Researcher: The target is a DUF1798 family protein from Bacillaceae: MSKTEALALTEQMLKLLDEINDLYEEVRATKKECDFTNEVEPFAKKADELTDSWQQRIEAVIQNEQGHFTGERHVGQVVENIRQLSVQAFYWSTSYSRFKGYLQSTQFLLKTMERQLKESE

The starting binder is a nanobody, numbered sequentially rather than by an antibody scheme: QVQLQESGGGLVQPGGSLRLSCTASESLSNYYFVGWYRQISGKERELVARIWIGNGSTDYSDSVKGRFTITRDNTKNTVYLQMNSLKRGDTAVYYCNAFRRRGYDSSEIWGQGTQVTVSS

Predicted starting complex, target first:
Amino acid sequence: MSKTEALALTEQMLKLLDEINDLYEEVRATKKECDFTNEVEPFAKKADELTDSWQQRIEAVIQNEQGHFTGERHVGQVVENIRQLSVQAFYWSTSYSRFKGYLQSTQFLLKTMERQLKESE
Amino acid sequence: QVQLQESGGGLVQPGGSLRLSCTASESLSNYYFVGWYRQISGKERELVARIWIGNGSTDYSDSVKGRFTITRDNTKNTVYLQMNSLKRGDTAVYYCNAFRRRGYDSSEIWGQGTQVTVSS
Repeated sequence: MSKTEALALTEQMLKLLDEINDLYEEVRATKKECDFTNEVEPFAKKADELTDSWQQRIEAVIQNEQGHFTGERHVGQVVENIRQLSVQAFYWSTSYSRFKGYLQSTQFLLKTMERQLKESE
Repeated sequence: QVQLQESGGGLVQPGGSLRLSCTASESLSNYYFVGWYRQISGKERELVARIWIGNGSTDYSDSVKGRFTITRDNTKNTVYLQMNSLKRGDTAVYYCNAFRRRGYDSSEIWGQGTQVTVSS
């Protein structure tokens, strides 16, 4: 079922955001200079793959729904935000307030979509 | 063959201003960030400023906050560094730097550098 797959991926996206937040908090606190080849690039590629899969499934659900799906117009914003946050987390010089703002807004959008997917079942 | 091309360096008196430009050979949307590092003679490169292409957020080193501003023009694939209230300690080679995001090639790219000299 497409909604079941979309819900599972949405939950994985929320876990990814928690991972991104934990990473940034550690990098910020320690001022760690992260290794590009062994840390940044593999994480960014993993995040991109999950995000691409999520986008494909959520858009298929939206297209198959006859009524309004809350959060439909924010799918692109979630994708863009996660792609940036997954790299920004490795750079301690990233603005703390802006990082947390984008992280929290993305989390809110994903939780809203998660709720909608559960209610439609 | 992706390249970053810097311009706008030169000689300026203390208190003066310069604007550096960094033009990418491809769309800025292909980058996670574009930014500026500098190398003061005899020292290692240090971050000056960085702009994140996806969400527009910016980072600045403490030494330039309030004096330098990084901006972008997506239609020209160009990032600018406006440098105001220049000091002799800002004398350095300034390098444009980017981190490409497209495909599976997430490579770090550097320009060749432009000299900024602040001298009376």

Where does it sit?

Modeller: Its CDR1 and CDR2 cover target V87, Q88, Y91 and S93, while CDR3 reaches target F36 and R83. All structures and outcomes here are computed predictions, not measurements.

Researcher: Each step edits the running best binder, and only improvements carry forward. What does Y32->F/S57->Y do?

Modeller: Binder Y32 rests on target R83 and V87, and binder S57 hydrogen-bonds to target Q88. The pair ranks worse. No reliable pose emerges to show why.

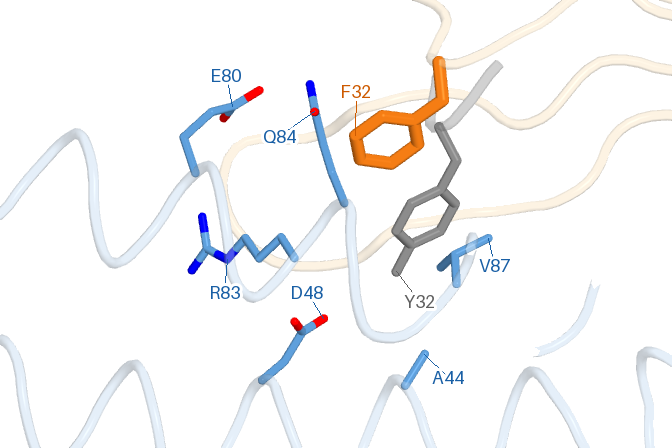
Y32->F, with the old side chain gray, the new one orange, and target residues including R83 and V87 blue. Here and below, any dashes link polar atoms that lie close in one sampled model; the text goes by what most predictions agree on, which may be fewer bonds.

Researcher: And D59->H?

Modeller: Binder D59 touches target S93 and hydrogen-bonds to the target's S95 backbone. Predicted affinity is lower. The binder's placement is uncertain, so losing that bond is only a possible cause.

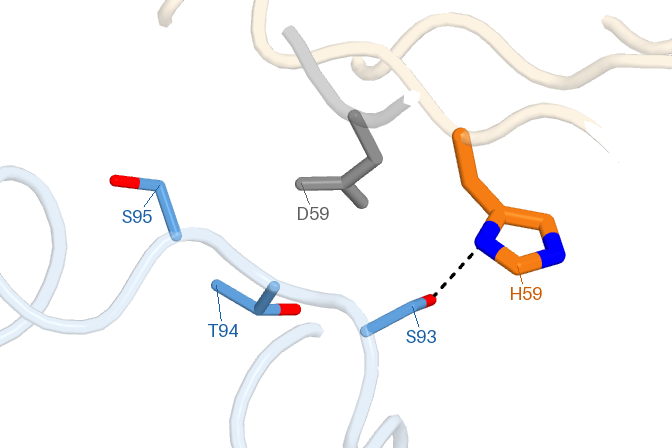
D59->H beside target S93, T94 and S95.

Researcher: What about R50->H/S106->L?

Modeller: Binder R50 lies against target Y91 and hydrogen-bonds to S93; binder S106 grazes target E41. This ranks far better and becomes the running best. H50 keeps only the Y91 contact, while L106 settles against target E41, A44 and K45. Elsewhere, binder D59 gains a salt bridge to target R98 and binder Y104 reaches target D48 and E49, though bonds to target Q88 and E80 disappear. Leucine's added packing may help, but neither edit is isolated.

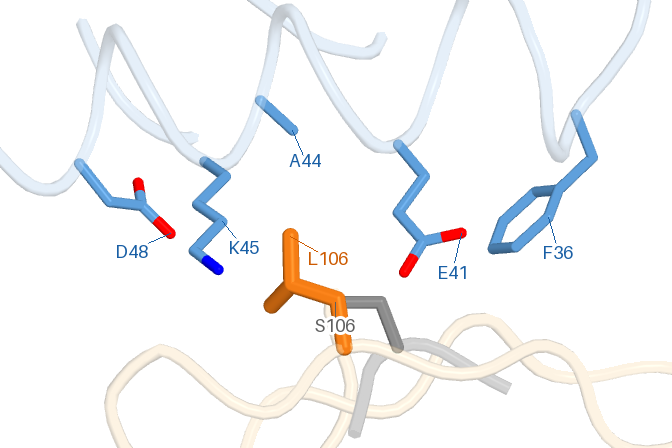
S106->L near target E41, A44 and K45.

Researcher: How does D59->T/S107->D fare?

Modeller: Binder D59 now engages target S93, T94, S95 and R98; binder S107 just brushes target F36. It scores far below the running best, without a dependable pose. Threonine cannot keep the salt bridge, and aspartate may sit poorly beside an aromatic ring.

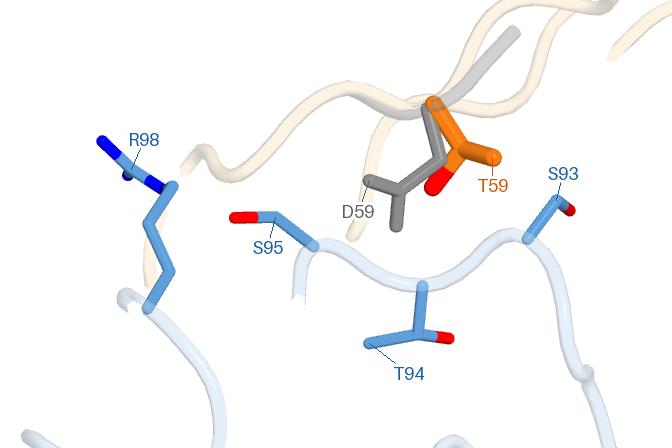
D59->T with target S93, S95 and R98.

Researcher: And D59->L/E108->F?

Modeller: D59 has those same partners, and binder E108 leans on target F36. Predicted affinity is much lower. The pose is unresolved, so the cost of swapping two acids for hydrophobic residues cannot be traced to either.

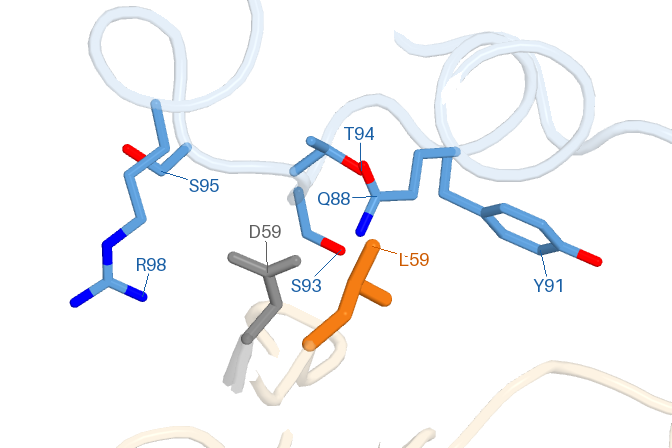
D59->L among target Y91, S93, S95 and R98.

Researcher: What happens with G54->I?

Modeller: Binder G54 makes faint contact with target E80 and Q84. The edit ranks worse. Isoleucine presses against both, perhaps covering polar groups without offering hydrogen bonds, or straining the loop.

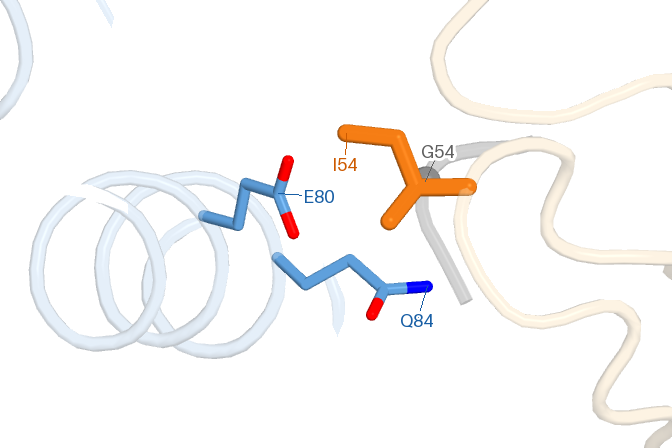
G54->I next to target E80 and Q84.

Researcher: And S57->D?

Modeller: Binder S57 now touches and hydrogen-bonds to target R98. Predicted affinity is higher, so the edit stays. Aspartate forms a salt bridge with that arginine, a charge match that probably explains the gain. Binder D62 also pairs with target K31.

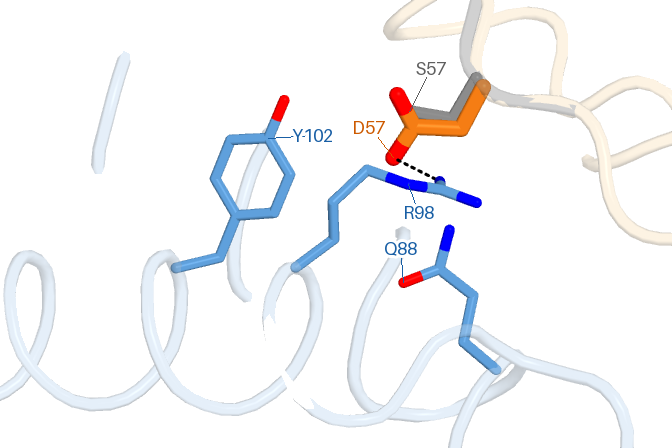
S57->D with target Q88, R98 and Y102.

Researcher: What of F99->V/Y104->R?

Modeller: Binder F99 contacts target F36, V40, A44 and V87. Binder Y104 lies along target D48, E49 and D52, hydrogen-bonding to the last. The design scores below the running best. V99 retains only F36, while R104 touches E49 and forms a salt bridge with D52. Binder Y32 also loses its hydrogen bond to target D48. These losses may outweigh the new charge pair.

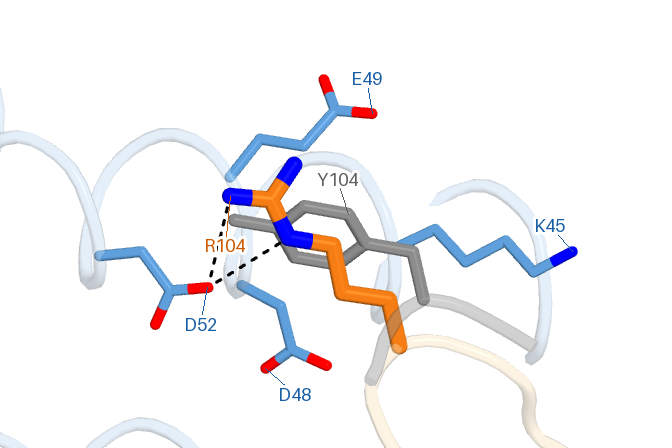
Y104->R facing target D48, E49 and D52.

Researcher: And R101->S/S107->T?

Modeller: Binder R101 forms a salt bridge with target D48 but sits against the like-charged R83; binder S107 skims target F36. This ranks worse. S101 hardly reaches D48 and T107 adds no packing, suggesting the bridge is worth more than relief from repulsion.

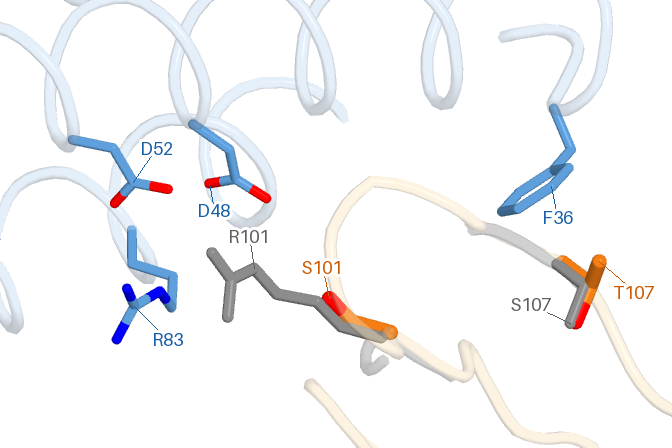
R101->S/S107->T with target F36, D48 and R83.

Researcher: What does H50->R/N55->Y do?

Modeller: Binder H50 rests on target Y91, while binder N55 lightly touches target Q84, Q88 and Y102. The pair scores above the running best and replaces it. R50 regains its hydrogen bond to target S93, and Y55 packs against target E80 and Y102 while hydrogen-bonding to N81. Either could contribute.

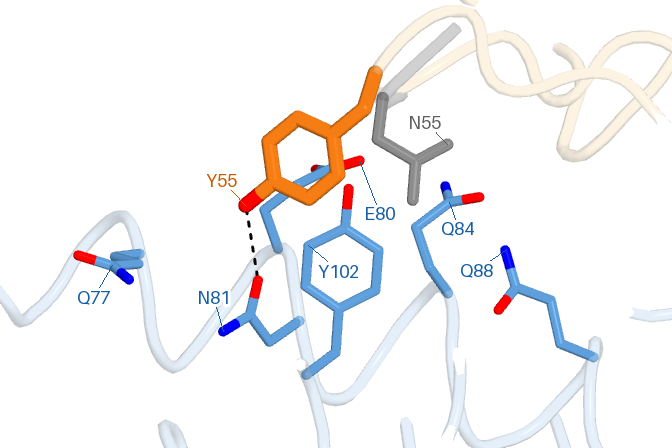
N55->Y among target E80, N81 and Y102.

Researcher: And Y55->N/D59->H?

Modeller: Y55 holds those contacts, and binder D59 pairs with target R98. Predicted affinity is far lower. N55 only grazes R98, and H59 trades the salt bridge for contact with target W92 and S93. Giving up the tyrosine's packing and the bridge together may be too costly.

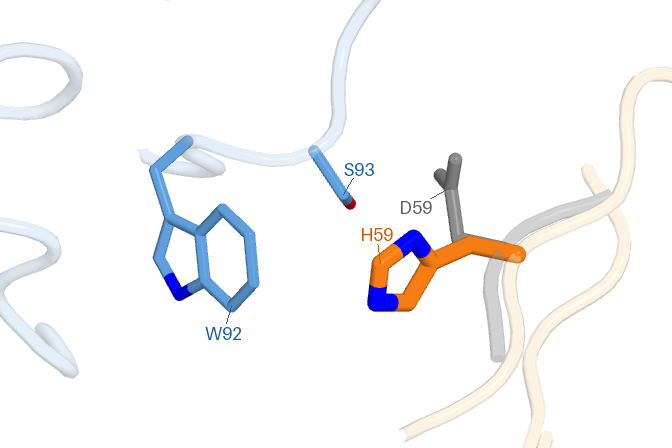
D59->H near target W92 and S93, with the old binder laid onto the new pose.

Researcher: What about Y104->G?

Modeller: Binder Y104 spans target K45, D48, E49 and D52, hydrogen-bonding to D52. The edit ranks worse. Glycine keeps just a trace of contact with K45, so the tyrosine side chain apparently helps in this pose.

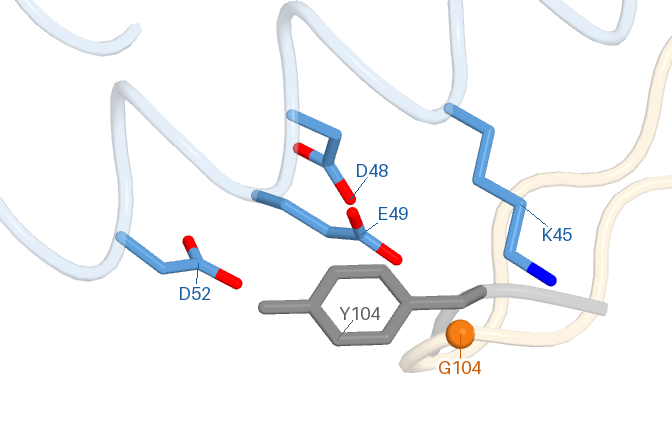
Y104->G beside target K45, D48, E49 and D52.

Researcher: And Y55->F/E108->R?

Modeller: Binder Y55 engages target E80, N81 and Y102; binder E108 touches target F36. This scores far below the running best. F55 loses the N81 hydrogen bond and lies against target Q84, L85, Q88 and Y102, while R108 stays on F36. Binder F33 and R50 lose their respective links to target Y91 and S93. The missing hydroxyl or the reversed charge could be responsible.

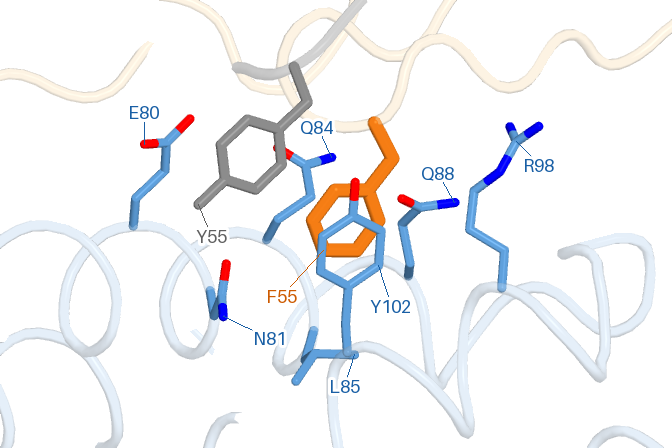
Y55->F with target N81, Q84, L85, Q88 and Y102.

Researcher: How about D57->L/Y104->F?

Modeller: Binder D57 pairs with target R98 and hydrogen-bonds to Y102; binder Y104 hydrogen-bonds to target D52. The result ranks far worse. Both replacements still pack, but those polar bonds vanish, as does binder D59's bridge to R98. Shape alone seems insufficient against these charged patches.

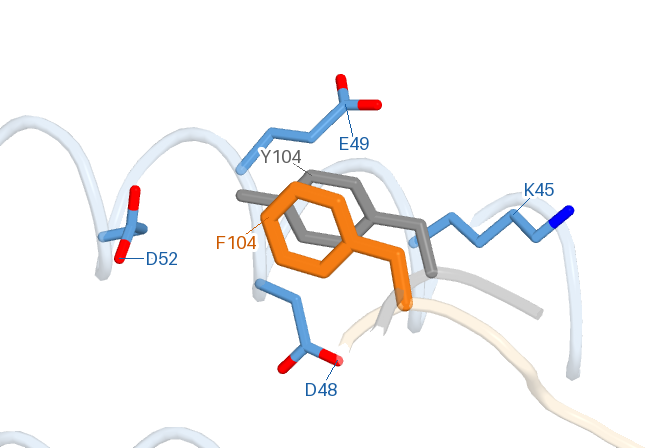
Y104->F alongside target D48, E49 and D52.

Researcher: And D59->H/F99->V?

Modeller: Binder D59 bridges to target R98, and binder F99 contacts target F36, V40 and V87. Predicted affinity is higher, and both edits are kept. H59 lies against target W92 and S93, while V99 touches only F36. Binder Y32 shifts its hydrogen bond from target D48 to the R83 backbone, and binder framework residue Y37 gains one to target E33. Both edits appear in earlier steps that rank worse, so the gain may reflect a reseating that depends on the surrounding sequence. The local contacts alone do not explain it.

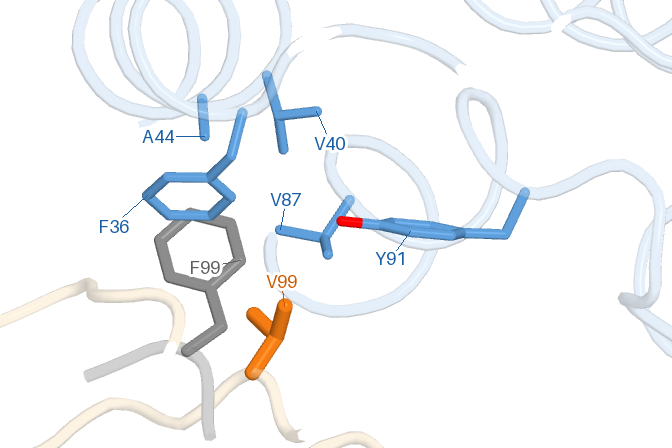
F99->V near target F36, V40 and V87.

Researcher: Which design is best overall?

Modeller: That one, which ranks far better than the start and carries N55->Y/S57->D/D59->H/F99->V/S106->L: QVQLQESGGGLVQPGGSLRLSCTASESLSNYYFVGWYRQISGKERELVARIWIGYGDTHYSDSVKGRFTITRDNTKNTVYLQMNSLKRGDTAVYYCNAVRRRGYDLSEIWGQGTQVTVSS

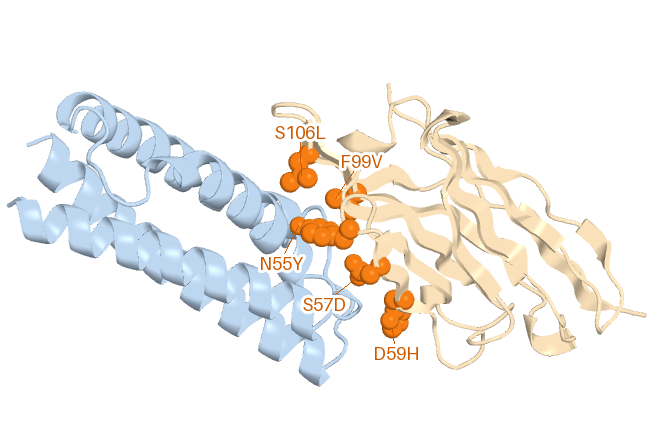
The final complex, with the target pale blue, the binder pale orange, and side chains that differ from the start as orange spheres.

Researcher: What does this target want from a binder?

Modeller: The predictions favor aromatics at binder 32, 33 and 52 over target V87, Q88 and Y91, and tyrosine at binder 55 to pack by target Y102 while hydrogen-bonding nearby. They favor matched charges: binder D57 against target R98, the only gain from a single edit, and binder R101 against target D48. Binder V99, L106 and E108 gather around target F36, while binder R50 and H59 meet target S93, though H59 is favored only alongside V99 in the designs tried.

They discourage isoleucine at binder 54 and glycine at 104. Paired edits also caution, less directly, against removing interface tyrosine hydroxyls or replacing the binder's contacting acids with hydrophobic residues.